# Recognition of a GIY-YIG Domain Protein by an Antibody Fv

The surface covered by this antibody lay on a bacterial GIY-YIG domain-containing protein. It comprised a charged turn between two strands, an adjoining patch of leucine and proline bordered by a glutamate, and part of a helix.

Target sequence: MTTRFYYTYVLRSLRDGKLYIGSTGDLKKRLREHQRGGNTSTARRLPFELAFYEAFSTQLDAQRRERYFKTSKGKTTLRQMLKEYLRGAAE

Starting antibody: VH: QVQLVQSGAEVKKPGASVKVSCKGSGYTYNLKAMHWVRQAPGQRLEWIGEIVFFFSYARYNQKFKGRVTLTVDISASTAYMELSSLRSEDTAVYYCARKREIRTGLAIWGQGTLVTVSS VL: DVVMTQSPLSLPVTPGEPASISCRSSQSLYDSDLGNLLNWYLQKPGQSPQLLIYGASKRASGVPDRFSGSGSGTDFTLKISRVEAEDVGVYYCMQDLDVPYTFGQGTKVEIK

Modelled complex:
Amino acid sequence: MTTRFYYTYVLRSLRDGKLYIGSTGDLKKRLREHQRGGNTSTARRLPFELAFYEAFSTQLDAQRRERYFKTSKGKTTLRQMLKEYLRGAAE
Amino acid sequence: QVQLVQSGAEVKKPGASVKVSCKGSGYTYNLKAMHWVRQAPGQRLEWIGEIVFFFSYARYNQKFKGRVTLTVDISASTAYMELSSLRSEDTAVYYCARKREIRTGLAIWGQGTLVTVSS
Amino acid sequence: DVVMTQSPLSLPVTPGEPASISCRSSQSLYDSDLGNLLNWYLQKPGQSPQLLIYGASKRASGVPDRFSGSGSGTDFTLKISRVEAEDVGVYYCMQDLDVPYTFGQGTKVEIK
Repeated sequence: MTTRFYYTYVLRSLRDGKLYIGSTGDLKKRLREHQRGGNTSTARRLPFELAFYEAFSTQLDAQRRERYFKTSKGKTTLRQMLKEYLRGAAE
Repeated sequence: QVQLVQSGAEVKKPGASVKVSCKGSGYTYNLKAMHWVRQAPGQRLEWIGEIVFFFSYARYNQKFKGRVTLTVDISASTAYMELSSLRSEDTAVYYCARKREIRTGLAIWGQGTLVTVSS
Repeated sequence: DVVMTQSPLSLPVTPGEPASISCRSSQSLYDSDLGNLLNWYLQKPGQSPQLLIYGASKRASGVPDRFSGSGSGTDFTLKISRVEAEDVGVYYCMQDLDVPYTFGQGTKVEIK
């Protein structure tokens, strides 16, 4: 058993307002990579804020959760989970 | 309804530092990101940088990187801009500004803070 | 850095006349998701800048309909259909496509 967690995370672009979903074993490092433009999927959409994350004791569970959130059902679930956050972000 | 209120005018000598505050008020408690813009007398507006309140991540105009530091105090709804190693050409009115909505321009501006750098 | 060039730099007007201000960028400001990332601001004497137009053509909240923006790519225009005395000040275009965001030189509009 490891003493570390693996994360599924959701960013919101403060440029386009759209979500980005990912997973990582080191959330702080991954966020810095996004913010400095080190990820080609997100570099043009800077800046970001962290909207949500979950921690899992295994990498495979975090990755499975990421894949789920990227499905149509998963995105609908995310929008319900973040209902007030998405509503307030318009201000 | 959202207002940005900046700290008062400052007079500084060359080589000193200045820290300007920008406090958000009104019905919003989440500022998302704050931009900083300055205007020297008779000059165009010049973008300094922006800071995201969550995780205090900042992006800077390269011209100022190394001399400018943007910070935030989320609990106080306040952003700060600190400029070090001041020169006479840093004399300007310094503004904080933000978007009203994510996909728009900078709709909400502070009143400006005059920073004068003189011997 | 994207260079923003305005013309004219000085624009004396008579109240009731139309006014037109040009802004050119050194690179296209078009983004496939966000459209043309060009904003217009008015800075009235002694005041902070105020947003007039964003996305090249979208009027900001509370801005009178006598203000309109047009253009795409590298060429943009702000028009005031009938200038009023309260419209005096310096008009700036700004690109927010690429960091550092940059402003034009300004166009001073004044009553002659």

None of these antibodies was made or assayed, and all structures and outcomes were computed. Residues are numbered sequentially along each chain, not by an antibody convention.

At the outset, the heavy chain covered target L14, P47 and E49 and reached the helix at Q35, while both chains met the target turn at R15 and D16. Each round introduced substitutions into the best design so far, called the incumbent.

## Round 1

The predicted verdict on F to I at heavy-chain position 55, with D to Q at light-chain position 33, was weaker binding. The phenylalanine had rested against target L31 and L50, whereas isoleucine met Q35. The neutral glutamine only grazed target K18, giving up the aspartate's salt bridge, and light-chain D96 lost its backbone hydrogen bond to target R15. Either substitution could have been responsible, and neither was kept.

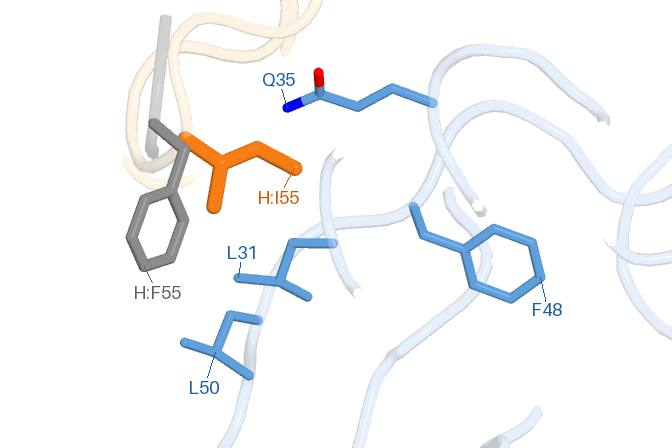
F to I at heavy-chain position 55 near target L31, Q35 and L50, with the old side chain gray, the new one orange and target residues blue. In every panel, a dashed line is a polar contact in that particular model; the description keeps to bonds found in a majority of the models.

## Round 2

Compared with the incumbent, the antibody carrying E to D at heavy-chain position 50, Y to V at heavy-chain position 57 and L to I at light-chain position 34 showed a loss of predicted affinity. The shorter acid no longer reached target P47. Valine still touched target Q35 but lacked the tyrosine's hydrogen bonds to the backbone of Q35 and R36. Since isoleucine preserved the contacts with target R15 and D16, the shortened heavy-chain residues seemed the likelier cause. All three were discarded.

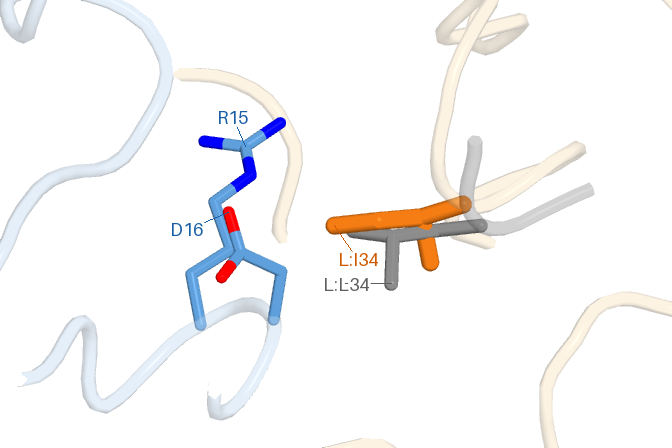
L to I at light-chain position 34, beside target R15 and D16.

## Round 3

With K to R at heavy-chain position 32 and E to K at heavy-chain position 101 swapped in, the antibody was predicted to bind much like the incumbent. Arginine preserved the contact with target L14 and the salt bridge to E49, adding a hydrogen bond to the backbone of A89. The new lysine merely brushed target A90 and E91. Either basic side chain apparently served as a partner for E49, and the incumbent stayed.

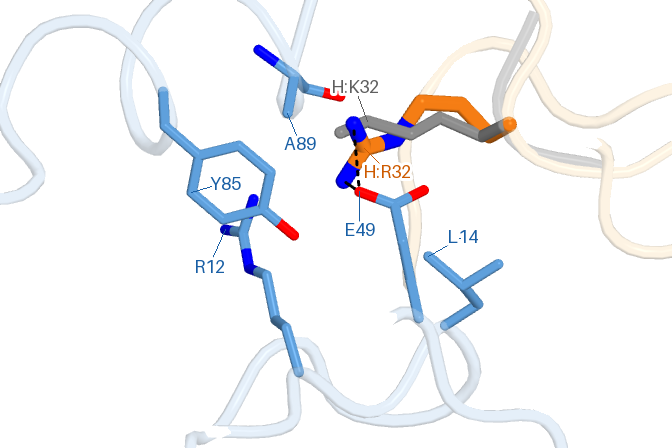
K to R at heavy-chain position 32, with target L14, E49 and A89.

## Round 4

L to I at both heavy-chain position 31 and light-chain position 97 was expected to leave the complex about as stable as before. The first position made no lasting target contact in either form. The second bonded to target R15 through its own backbone, which an exchange of isomers need not disturb. Neither was retained.

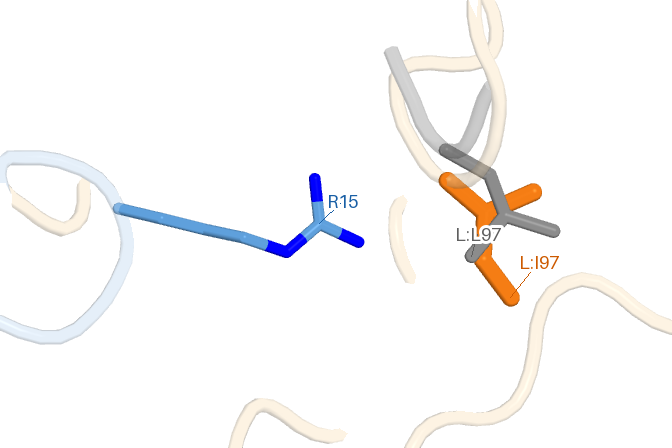
L to I at light-chain position 97, beside target R15.

## Round 5

Against the incumbent, the variant with I to Y at heavy-chain position 102 and L to E at light-chain position 37 lost on predicted affinity. Isoleucine had fitted against target R12, L14, R15 and G17. Tyrosine spread along the same turn and hydrogen-bonded to R12, while the glutamate formed a salt bridge with R15, which leucine had scarcely reached. However, light-chain D33 lost its bridge to target K18, and light-chain L34 parted from target D16. The new bonds may have come at the expense of the surrounding fit, and the pair was dropped.

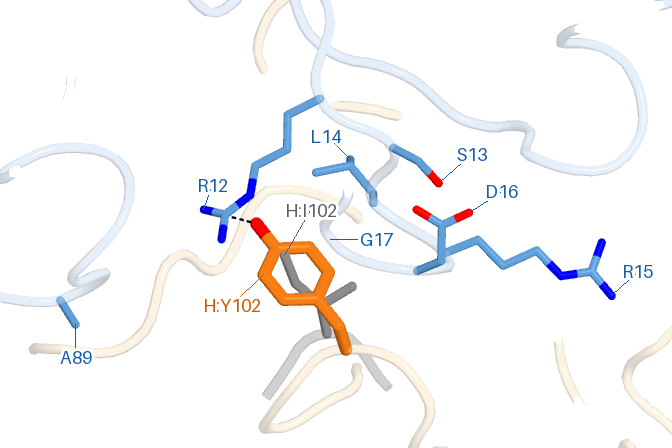
I to Y at heavy-chain position 102, along target R12 through G17.

## Round 6

For three heavy-chain substitutions, K to V at position 32, E to A at position 101 and I to D at position 102, the computed verdict was far weaker binding. No reliable bound arrangement emerged, so the new contacts could not be read. Removing the charge paired with target E49 and placing an acid where isoleucine had covered target L14 were both plausible penalties. The incumbent stood.

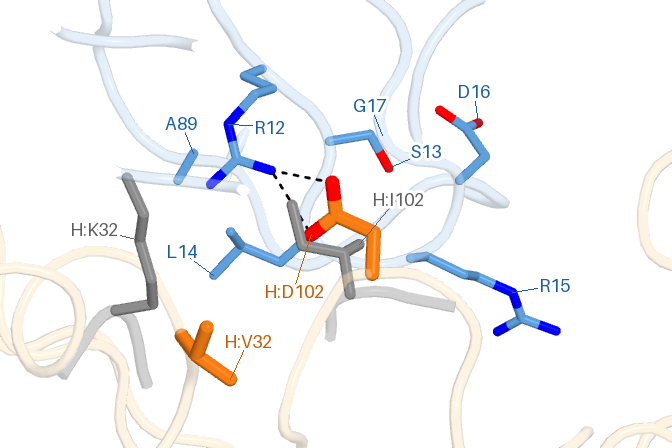
I to D at heavy-chain position 102 and K to V at heavy-chain position 32, with target R12 through G17.

## Round 7

Relative to the incumbent, E to W at heavy-chain position 101 with I to H at heavy-chain position 102 brought a loss of modelled affinity. Tryptophan found a new contact on target A90, but histidine touched only D16 and G17, abandoning R12, L14 and R15. Heavy-chain R103 also lost its hydrogen bond to the target D16 backbone. A polar ring seemed a poor replacement for the aliphatic side chain, and both substitutions were set aside.

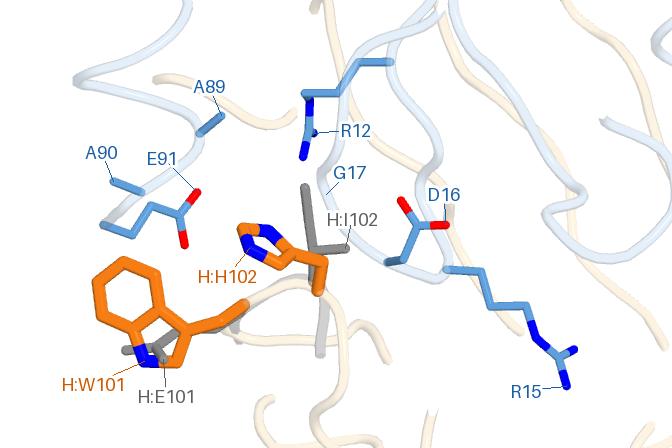
I to H at heavy-chain position 102 and E to W at heavy-chain position 101, near target D16, G17 and A90.

## Round 8

Given K to V at heavy-chain position 99 and S to V at light-chain position 32, the antibody ended up a weaker predicted binder. The lysine had only skimmed target L14, and neither the serine nor either valine held a steady contact. The effect may have been indirect, since light-chain D33 again lost its salt bridge to target K18. The incumbent was unchanged.

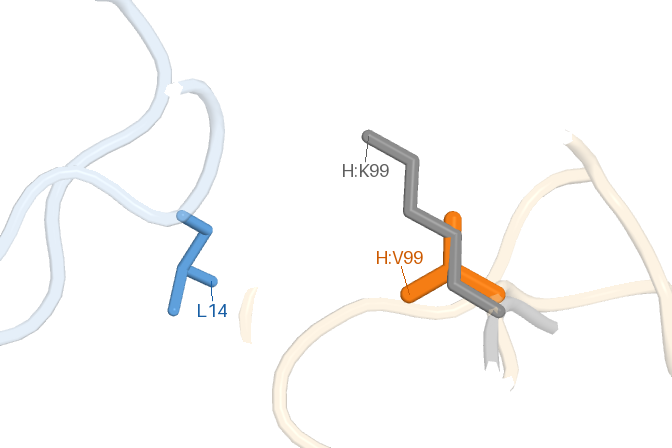
K to V at heavy-chain position 99, near target L14.

## Round 9

K to R at heavy-chain position 32, together with A to L at heavy-chain position 33, was expected to strengthen the complex. Arginine maintained the bridge to target E49 and reached A89. Alanine had hardly met target L14, whereas leucine lay across both L14 and P47. Because the arginine had appeared without benefit in round 3, fuller burial of this hydrophobic patch was the likelier explanation, although leucine was never tried alone. This design became the incumbent.

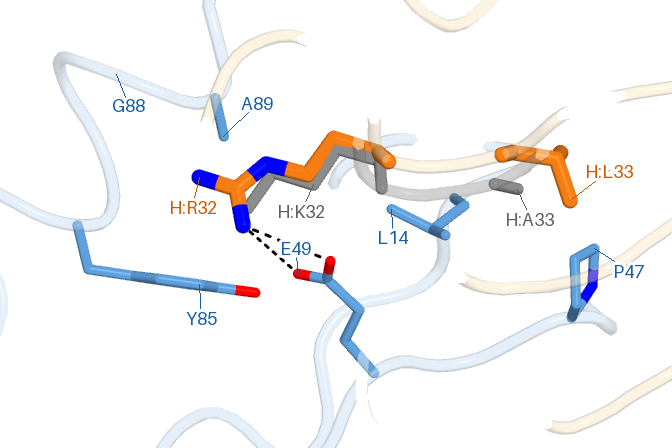
K to R at heavy-chain position 32 and A to L at heavy-chain position 33, with target L14, P47 and E49.

## Round 10

Set against the new incumbent, the variant with Y to S at heavy-chain position 29 and L to D at light-chain position 97 won on predicted affinity. Position 29 had no stable target contact before or after. The aspartate kept the backbone hydrogen bond to target R15 and added salt bridges to R15 and R44. Light-chain D31 and D98 also paired with target R15 and R44, respectively, although light-chain D96 lost its bond to R15. A cluster of acids appeared to complement the two arginines, and both substitutions were carried forward.

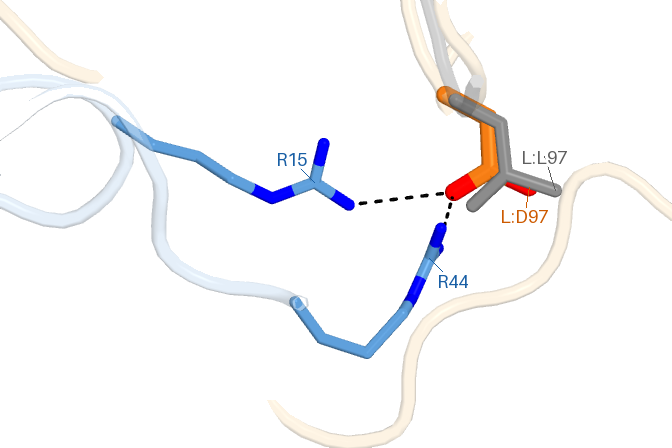
L to D at light-chain position 97, with target R15 and R44.

## Round 11

The predicted verdict on L to I at heavy-chain position 33, with D to E at light-chain position 31, was much weaker binding. Isoleucine held target L14 but lost P47, and heavy-chain E50 lost the proline too. The longer acid bridged target R44 as well as R15. Branching nearer the backbone may have spoiled the hydrophobic fit, though the glutamate could have shared the blame. Both were rejected.

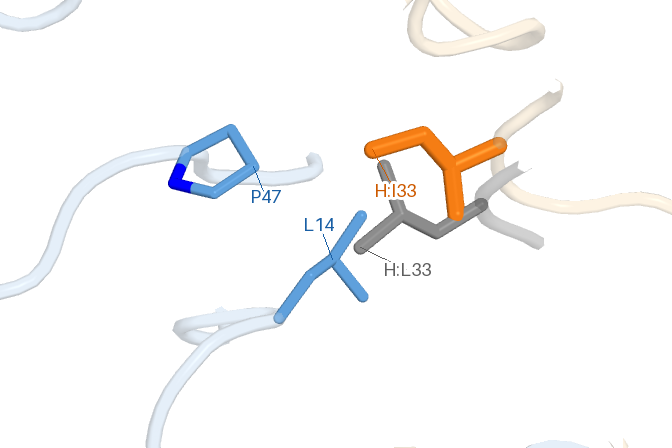
L to I at heavy-chain position 33, beside target L14 and P47.

## Round 12

In comparison with the incumbent, the antibody bearing Y to R at heavy-chain position 57 and E to D at heavy-chain position 101 showed a large loss of computed affinity. Tyrosine had bonded to the target Q35 backbone and lain against Q35 and P47. Arginine gave up the bond and the proline and settled against Q35 and R36, possibly an unfavorable site for another positive charge. Position 101 remained marginal, but heavy-chain R103 lost its hold on target D16. Neither substitution survived.

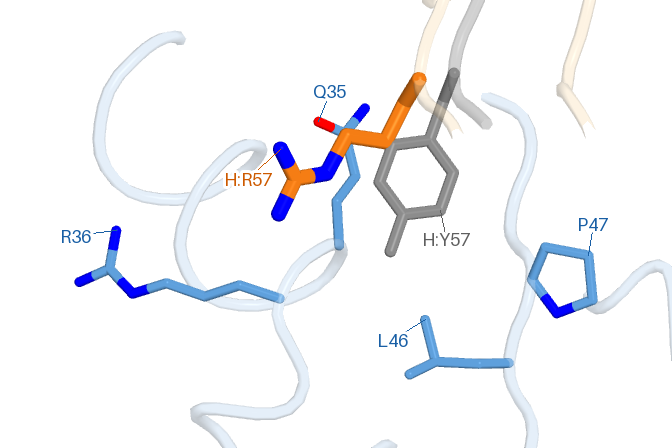
Y to R at heavy-chain position 57, near target Q35, R36 and P47.

## Round 13

After N to T at heavy-chain position 30 and Y to F at heavy-chain position 57, predicted binding was about level with the incumbent's. Threonine lost the asparagine's hydrogen bond to the target G88 backbone. Phenylalanine stayed against target Q35, without the hydrogen bond or the P47 contact. Read alongside the valine and arginine variants, this suggested that the ring mattered more than its hydroxyl. The incumbent was kept.

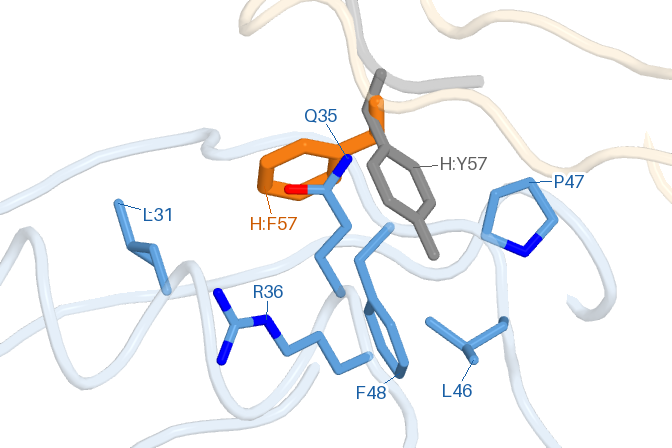
Y to F at heavy-chain position 57, near target Q35, R36 and P47.

## Round 14

L to I at heavy-chain position 31, F to D at heavy-chain position 55 and V to L at light-chain position 99 were together expected to strengthen the complex. The aspartate exchanged the phenylalanine's packing against target L31, Q35 and L50 for a hydrogen bond to Q35. The other two positions made no persistent target contact in either form. A polar partner may have suited the glutamine, but indirect effects were also possible, since heavy-chain I102 regained target R12 and R15. All three entered the incumbent.

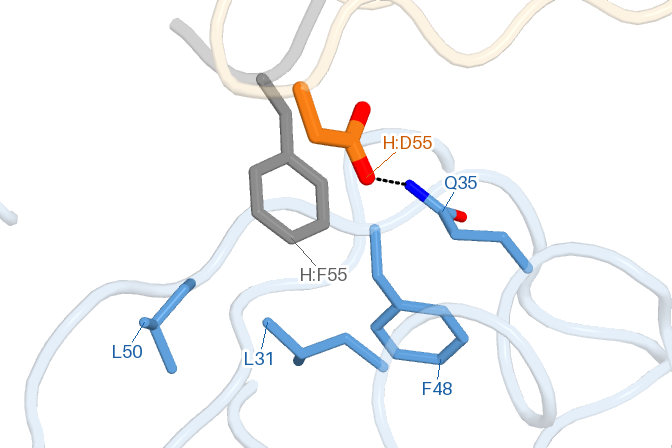
F to D at heavy-chain position 55, with target L31, Q35 and L50.

## Round 15

Against that incumbent, the variant with V to S at heavy-chain position 52 and K to M at heavy-chain position 99 lost heavily on predicted affinity. Valine had covered target L14 and P47, and the small, polar serine held neither. Methionine lost the lysine's glancing contact with L14, and heavy-chain R32 also withdrew from that leucine. Heavy-chain R103 shifted its hydrogen bond from target D16 to R15. Uncovering the hydrophobic patch probably contributed, and the pair was discarded.

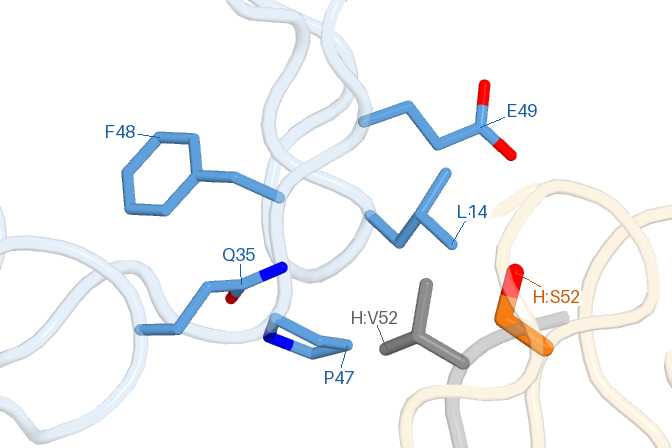
V to S at heavy-chain position 52, near target L14, P47 and E49.

## The resulting design

The best design emerged from round 14 and was predicted to bind far better than the starting antibody. It had acquired heavy-chain S29, I31, R32, L33 and D55, and light-chain D97 and L99.

Final antibody: VH: QVQLVQSGAEVKKPGASVKVSCKGSGYTSNIRLMHWVRQAPGQRLEWIGEIVFFDSYARYNQKFKGRVTLTVDISASTAYMELSSLRSEDTAVYYCARKREIRTGLAIWGQGTLVTVSS VL: DVVMTQSPLSLPVTPGEPASISCRSSQSLYDSDLGNLLNWYLQKPGQSPQLLIYGASKRASGVPDRFSGSGSGTDFTLKISRVEAEDVGVYYCMQDDDLPYTFGQGTKVEIK

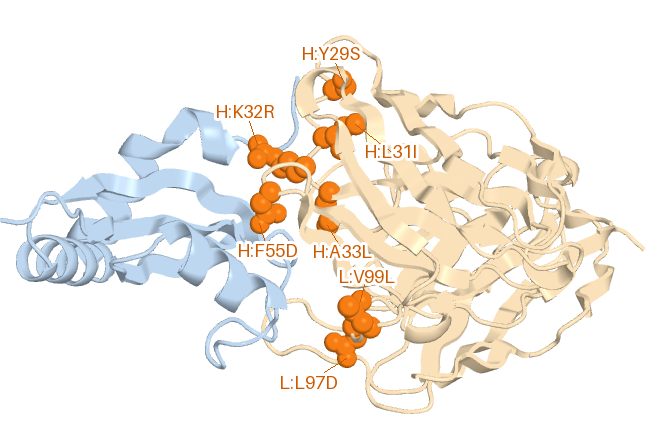
The whole final complex, with the target pale blue, the antibody pale orange and side chains that differ from the start as orange spheres.

## What the target asked of a binder

Because substitutions always came in groups, the preferences of single positions remained inferences. The predictions favored close aliphatic cover of target L14 and P47 by heavy-chain L33 and V52, with heavy-chain E50 long enough to reach the proline and heavy-chain I102 lying along the turn.

Around this core they favored complementary charges: a base at heavy-chain position 32 for target E49, acids at light-chain positions 31, 97 and 98 for target R15 and R44, and light-chain D33 for target K18. Near target Q35, they favored an aromatic ring at heavy-chain position 57 and accommodated a small hydrogen-bond acceptor at heavy-chain position 55.

The predictions went against designs that uncovered the hydrophobic patch, put a ring or an acid at heavy-chain position 102, replaced heavy-chain K99, or broke the bond between heavy-chain R103 and the target D16 backbone. Added salt bridges did not rescue variants in which the neighboring fit had been disrupted.